# Shaping a minibinder against a thiol-disulfide isomerase

Our target is a thiol-disulfide isomerase from Bacteroidota: MKNLLVIALFWLSAPVVNWSGDFNETQKEAQRTHKYILINFSGSDWCGPCIRTRKEILETKTFEDYAADHLLLVRADFPRQKKNQLPKDQVKRNEALADKYNPNGEFPLTLLVDENGKVVKTWEGFPNVSPEKFVAQITETTHAGN

We start from this 73-residue minibinder: DEDEELEEFLESLMDFFEDPEKDERYYGYPRRMAEENEEILKQLLKDKKIAKEQKEDIKWLLKKFEEYKKKIQ

Predicted starting complex, target first:
Amino acid sequence: MKNLLVIALFWLSAPVVNWSGDFNETQKEAQRTHKYILINFSGSDWCGPCIRTRKEILETKTFEDYAADHLLLVRADFPRQKKNQLPKDQVKRNEALADKYNPNGEFPLTLLVDENGKVVKTWEGFPNVSPEKFVAQITETTHAGN
Amino acid sequence: DEDEELEEFLESLMDFFEDPEKDERYYGYPRRMAEENEEILKQLLKDKKIAKEQKEDIKWLLKKFEEYKKKIQ
């Protein structure tokens, strides 16, 4: 029992990744920290491959450990169910971000963006790689840009 | 939980086909996404843990996606 409680506390105290709904504020932070931004366009309650991307890549320990130290995270979600509807200002921010970065309306769309807003890597649809390979694709891109 | 998430997914898909113009923020299903949703639904149909009622919803959705793809490019 003591050992299970210690393990549970360790998991609860792991670095917390925070998905922002505000790209403009996140970009200001990226410029202060020189971190890249990962943008995820999702349909959380209607898009099967979006759900798969979230569960199999973005909510894994491998990705979350890397992101906590190296990335800023932005999600633009477009849910369809009434109970899942976002506040009107968040909907506006999501729509504005999609107008800029997802004009063709692809879901899921995941972008790696530098601190100046330039897209440096694009994943269209389910990335279809392991979380380890997904992180490697990010690190290869960020090192090449340095 | 996984069961609630599956029910929300199926419900959202069924809501679309019953009234696709109900929500201005709907983006529709481009052919690639319709095919990806269909593949996921087919995989779910093989899963023995899926309830009978959910399997009936999945079969209905697969028919609806087939008809839908004929209407889009």

The site centres on the target's Trp46, Cys47, Gly48 and Pro49, where a loop runs into a helix. That helix carries Ile51 and the basic Arg52, Arg54 and Lys55. Around them lie the target's stretch from Arg80 to Asn84 and loops bearing Phe107, Glu124 and Phe126.

Every structure and binding change here is a computational prediction, and none is an experimental observation.

## Round 1

We begin with Phe9→Ile/Met33→Gln/Asn37→Gln/Ile40→Tyr, which comes out far ahead of the start in the prediction. The starting design cannot be placed reliably on the target, but this one can.

The binder's Ile9 rests against the target's Asp45, Trp46 and Ile51, while its Tyr40 covers target Gly48 and Arg52. Binder Gln37 hydrogen-bonds to the target backbone at Trp46 and Gly48, and binder Gln33 only grazes the surface. We cannot credit any single swap. All four carry forward as the baseline, our best design so far.

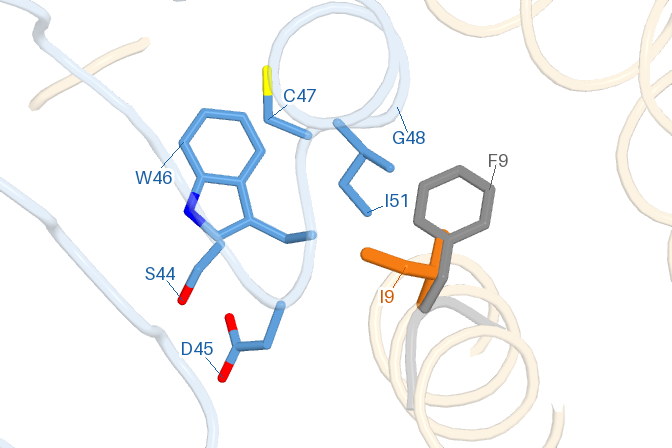
Phe9→Ile is shown with the old side chain gray, the new one orange, and target residues, including Asp45, Trp46 and Ile51, blue. Here and below, any dashes link polar atoms that lie close in one sampled model; the description keeps to bonds found in a majority of the models.

## Round 2

With Glu5→Asp/Glu11→His/Ser12→His/Gln33→Tyr, the modelled interface deteriorates sharply, leaving no dependable binding position. In the baseline, Glu5 forms salt bridges with target Arg54 and Lys55, and the binder's Ser12 hydrogen-bonds to target Gln81 and the Asp45 backbone. Aspartate may lack the reach, or the new rings may crowd target Trp46, but we cannot separate these effects.

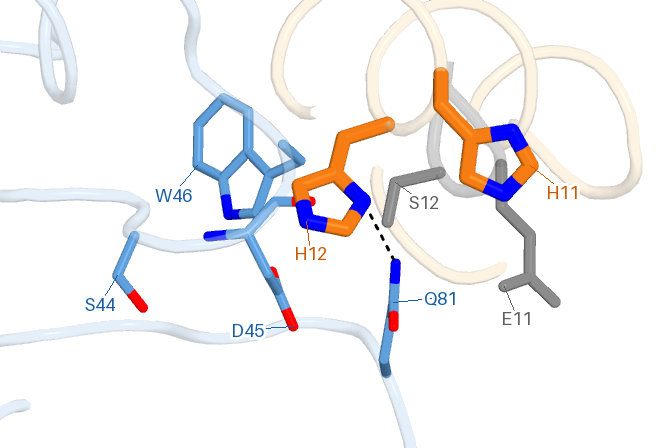
Ser12→His and Glu11→His appear with target Asp45, Trp46 and Gln81.

## Round 3

Glu8→Thr/Tyr40→Asn is predicted to be very harmful. The baseline's Glu8 makes a salt bridge with target Lys83, and its Tyr40 lies over target Gly48 and Arg52. After the swaps, the binder's placement is uncertain. Both replacements are shorter, so both binder helices may lose support at once.

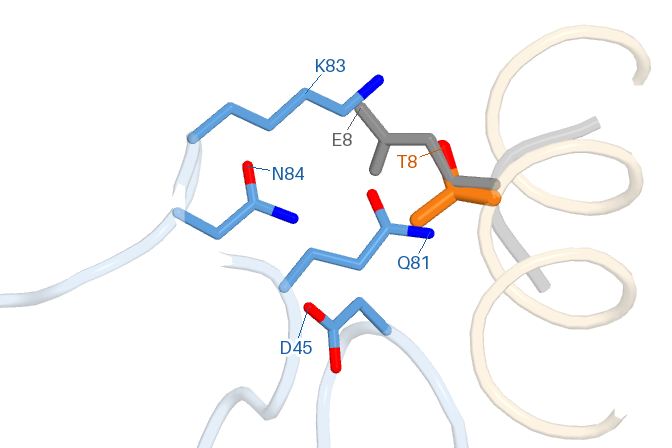
Glu8→Thr is drawn with target Asp45, Gln81, Lys83 and Asn84.

## Round 4

Now take Arg32→Ala, which comes out behind in the prediction. On the binder's second helix, Arg32 forms salt bridges with target Glu106 and Glu124, whereas alanine makes no lasting contact. Binder Glu5 gains packing against target Ile51, evidently too little to compensate. This lone swap suggests that the acidic patch favors a long, positive side chain.

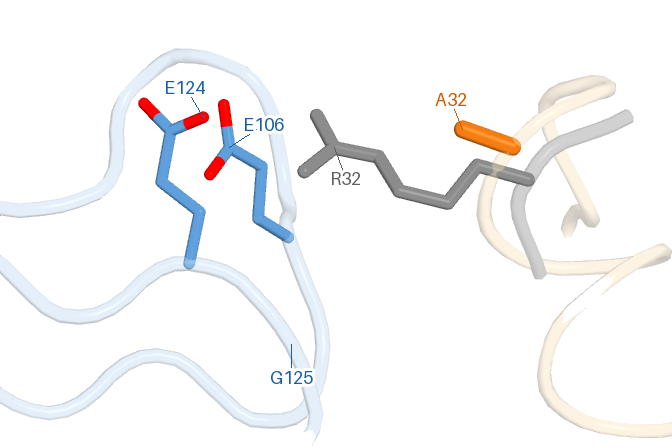
Arg32→Ala is shown with target Glu106, Glu124 and Gly125.

## Round 5

The prediction puts Gln37→Ile/Gln43→Lys far behind, and no convincing arrangement of the complex emerges. The binder's Gln37 had hydrogen-bonded to the target backbone, which an isoleucine side chain cannot do. Its Gln43 had hydrogen-bonded to target Arg52, where lysine would bring like charges together. Either change could be responsible.

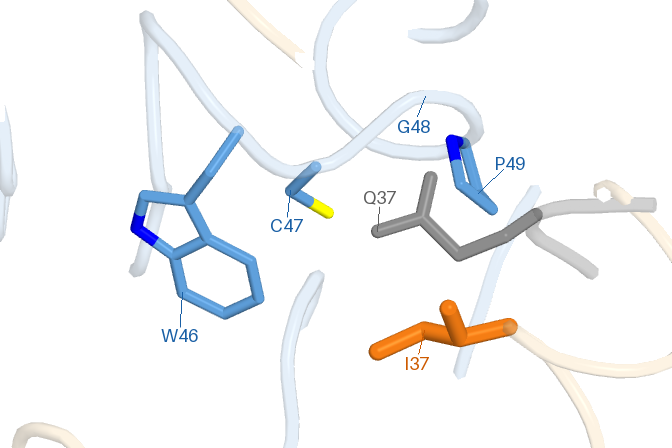
Gln37→Ile appears with target Trp46, Cys47, Gly48 and Pro49.

## Round 6

For Ile9→Pro/Arg25→Val, the predicted harm is large. Binder Pro9 still touches target Trp46 and Ile51 but gives up Asp45, and proline, lacking a backbone amide hydrogen, may distort the first helix. In the binder's loop, valine removes Arg25's salt bridge to target Glu95, another possible cost.

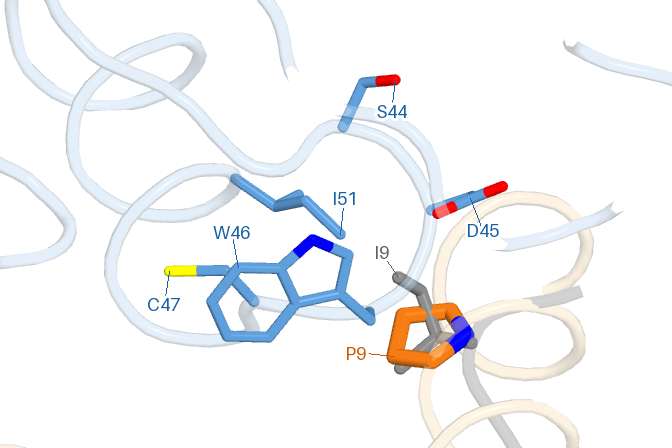
Ile9→Pro is drawn with target Asp45, Trp46 and Ile51.

## Round 7

Under Glu11→Ile/Leu13→Ile/Asp23→Leu/Arg32→Lys, the modelled interface deteriorates. Binder Lys32 keeps the positive charge but loses arginine's salt bridges, merely brushing target Glu124. Binder Leu23 stays against target Arg80 without the charge pairing that aspartate offered.

There are gains, including closer packing of binder Ile13 against target Trp46, but the baseline stands. Charge alone may be insufficient at position 32, although the accompanying swaps leave that open.

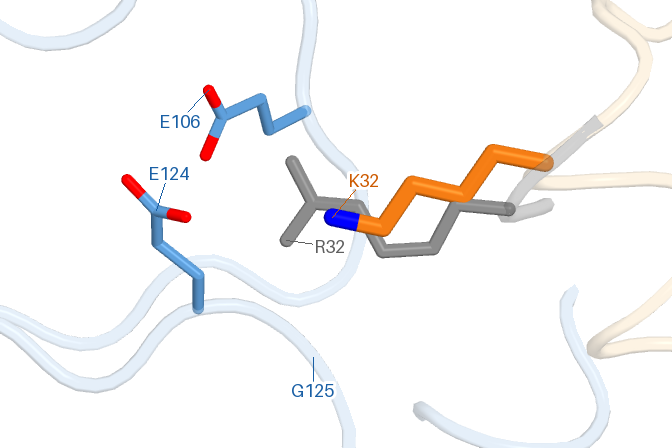
Arg32→Lys is shown with target Glu106, Glu124 and Gly125.

## Round 8

On its own, Tyr40→Val comes out far behind in the prediction. The binder's tyrosine had lain against target Gly48 and Arg52, and with valine the whole binder lacks a reliable placement. Glycine leaves the backbone exposed, and arginine offers a broad surface to lean on. A flat ring plausibly spans both, where a short, branched side chain cannot.

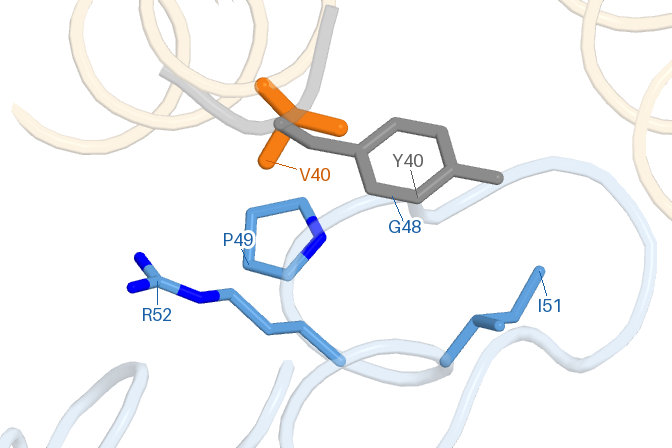
Tyr40→Val appears with target Gly48, Pro49, Ile51 and Arg52.

## Round 9

Met14→Leu is predicted to be helpful, and it joins the baseline. Neither side chain at this position in the binder's first helix makes sustained contact with the target. Elsewhere, binder Glu5 picks up packing against target Ile51, and binder Arg32 loses its salt bridge to target Glu106. These contacts do not readily explain the gain, though leucine may act through the binder's own fold.

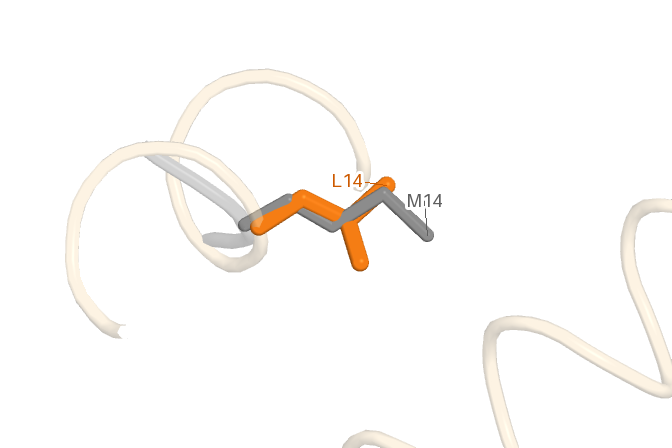
Met14→Leu is shown with no target residue near enough to draw.

## Round 10

Tyr40→Val returns, now alongside Leu14, and again the modelled interface deteriorates severely. Without the ring over target Gly48 and Arg52, the binder has no trustworthy position. Whatever its Leu14 contributes, it does not appear to make the tyrosine dispensable.

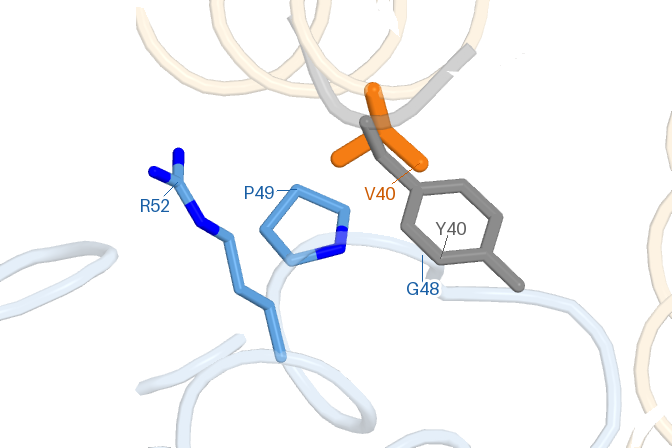
Tyr40→Val is drawn with target Gly48, Pro49 and Arg52.

## Round 11

Next comes Glu8→Gly/Gln43→Met, predicted to be strongly harmful. In the current baseline, Glu8 sits against target Asp45 and Gln81, pairs with Lys83 and hydrogen-bonds to Asn84. Glycine hardly reaches the target and may also loosen the helix. Binder Met43 keeps glutamine's packing against target Arg52 but loses the hydrogen bond. The binder shifts, and its Arg32 gives up the salt bridge to target Glu124.

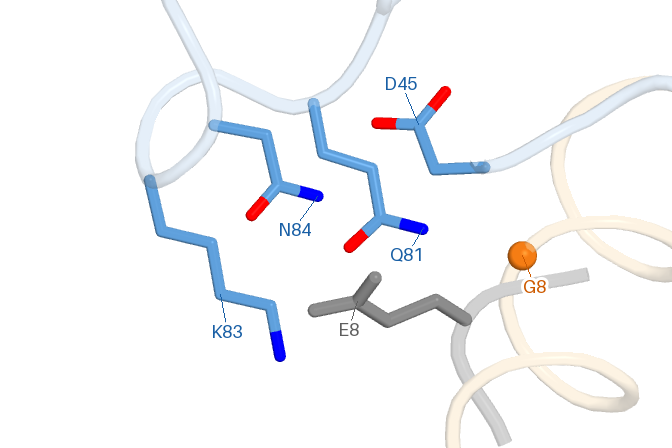
Glu8→Gly appears with target Asp45, Gln81, Lys83 and Asn84.

## Round 12

Glu2→Ala/Glu11→Asp/Glu36→Asp/Gln37→Met falls far behind in the prediction, with no credible docking geometry. Several explanations fit. Alanine cannot keep binder Glu2's salt bridge to target Lys55. Binder Glu36 had reached the backbone of target Phe126, perhaps too far for aspartate. And methionine, though close to glutamine in size, lacks the amide with which binder Gln37 engages the target backbone.

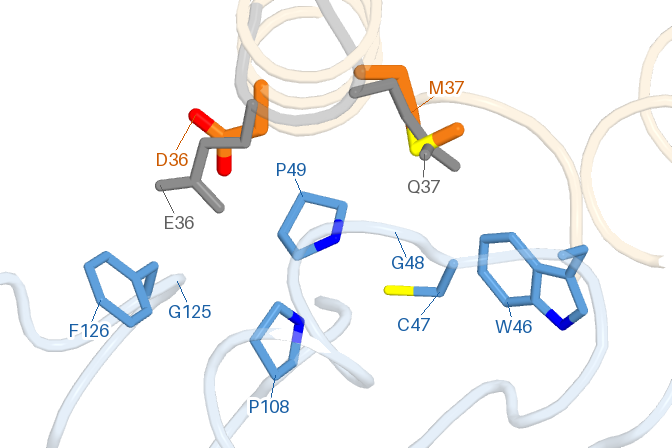
Gln37→Met and Glu36→Asp are shown with target Trp46, Gly48, Pro49, Gly125 and Phe126.

## Round 13

Consider Gln33→Glu, under which the modelled interface deteriorates greatly. The binder's Gln33 hydrogen-bonds to the backbone of target Phe107 in the current baseline. Glutamate also bonds to that backbone and even adds packing against target Glu106 and Phe107.

Why would more contact fare worse? The likely reason is charge, since the swap barely changes shape but sets a carboxylate beside the target's acidic Glu106.

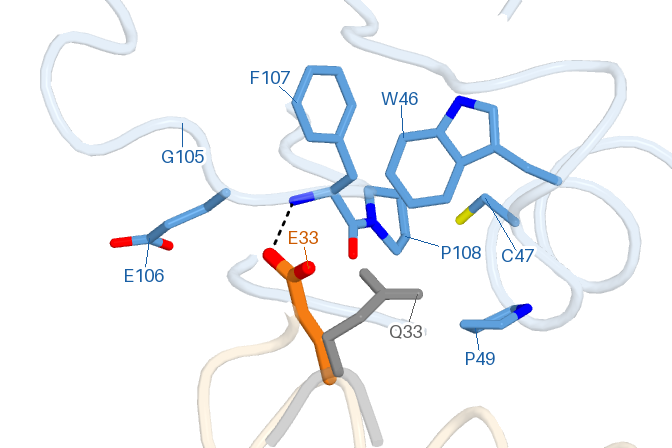
Gln33→Glu is drawn with target Trp46, Glu106 and Phe107.

## Round 14

With Ile9→Phe/Gln37→Ala/Tyr40→Gly/Gln43→Ala, the design comes out far behind in the prediction and can no longer be placed with confidence. Its second helix loses the side chains that met target Trp46, Gly48 and Arg52. Phenylalanine may also fit poorly where isoleucine nestled between target Trp46 and Ile51, but this round cannot isolate that effect.

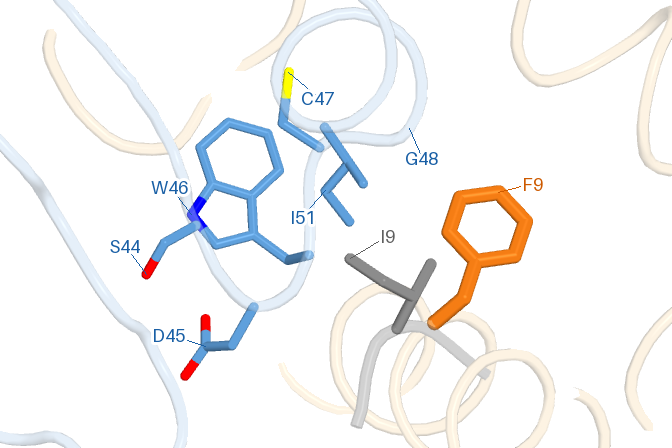
Ile9→Phe appears with target Asp45, Trp46, Cys47 and Ile51.

## Round 15

Glu8→Gly/Glu39→Leu is predicted to do substantial harm. Binder Gly8 again only skims target Asp45 and Gln81, while Leu39 gives up a faint contact with target Arg52. The binder moves, and its Ile9 slips off target Asp45, Trp46 and Cys47 toward Gly48. Both designs with Gly8 shift, which casts suspicion on glycine, although it is never tested alone.

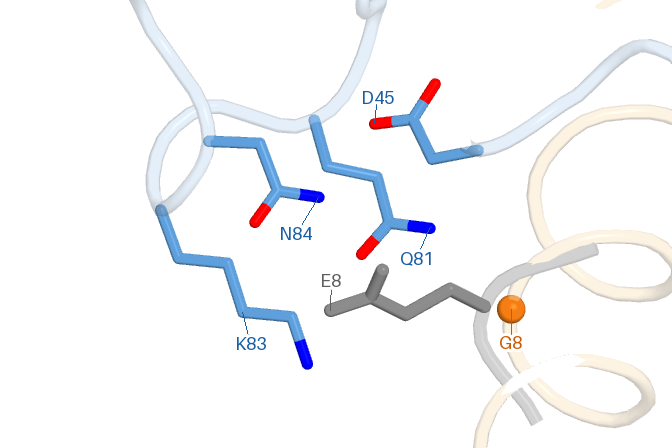
Glu8→Gly is shown with target Asp45, Gln81, Lys83 and Asn84.

## Round 16

With Glu8→Asn/Ile50→Val, the modelled interface improves, and both swaps enter the baseline. Binder Asn8 retains the packing against target Asp45 and Gln81, and its backbone still hydrogen-bonds to Gln81. A hydrogen bond replaces the salt bridge to target Lys83, so a negative charge seems unnecessary here. Position 50, in a binder loop, has no persistent target contact before or after, yet we cannot rule out its contribution.

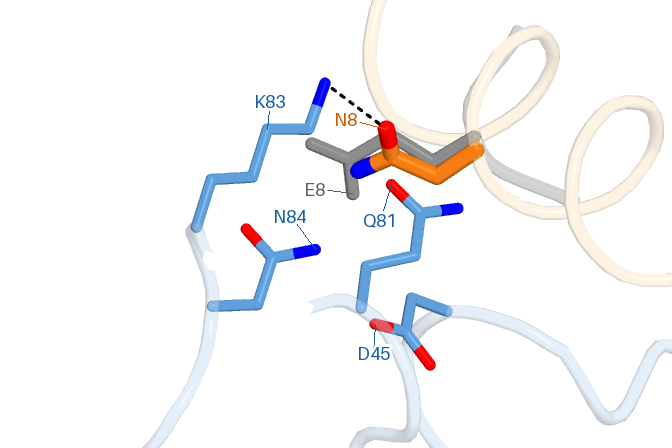
Glu8→Asn is drawn with target Asp45, Gln81, Lys83 and Asn84.

## What this target wants from a binder

The best design carries Glu8→Asn/Phe9→Ile/Met14→Leu/Met33→Gln/Asn37→Gln/Ile40→Tyr/Ile50→Val. It comes out far ahead of the start in the prediction, with a confidently modelled interface.

Here is its sequence: DEDEELENILESLLDFFEDPEKDERYYGYPRRQAEEQEEYLKQLLKDKKVAKEQKEDIKWLLKKFEEYKKKIQ

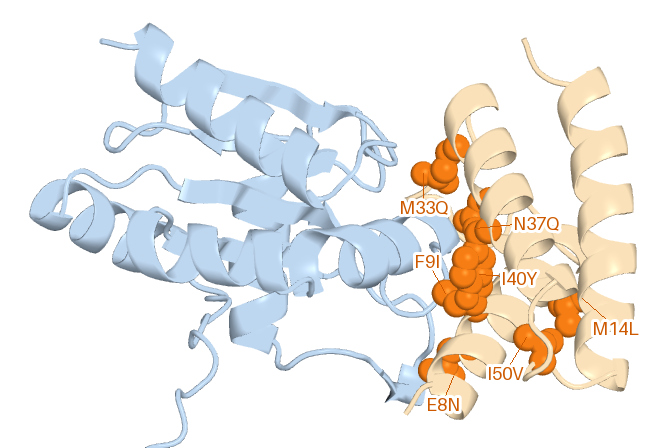
The whole final complex shows the target in pale blue and the binder in pale orange, with side chains that differ from the start as orange spheres.

The clearest evidence, from single swaps, concerns the binder's second helix. The predictions favor tyrosine at 40 over target Gly48 and Arg52, arginine at 32 facing target Glu124, and neutral glutamine at 33 by the backbone of target Phe107.

Combined swaps give more tentative support to long polar side chains on that helix: Glu36 and Gln37 reach the target backbone, and Gln43 meets target Arg52 and Glu56. On the first helix, they point to glutamate at 5 for target Arg54 and Lys55, a hydrogen-bonding asparagine or glutamate at 8, and hydrophobic Ile9 and small Ser12 beside target Trp46. The binder's loop adds Tyr26 and Tyr29 around target Arg80, though neither is tested.

The predictions argue against shrinking binder Tyr40, removing Arg32 or placing an acid at 33. Less certainly, they also discourage glycine or proline in the first helix's contact face, and hydrophobic replacements for the amide at 37.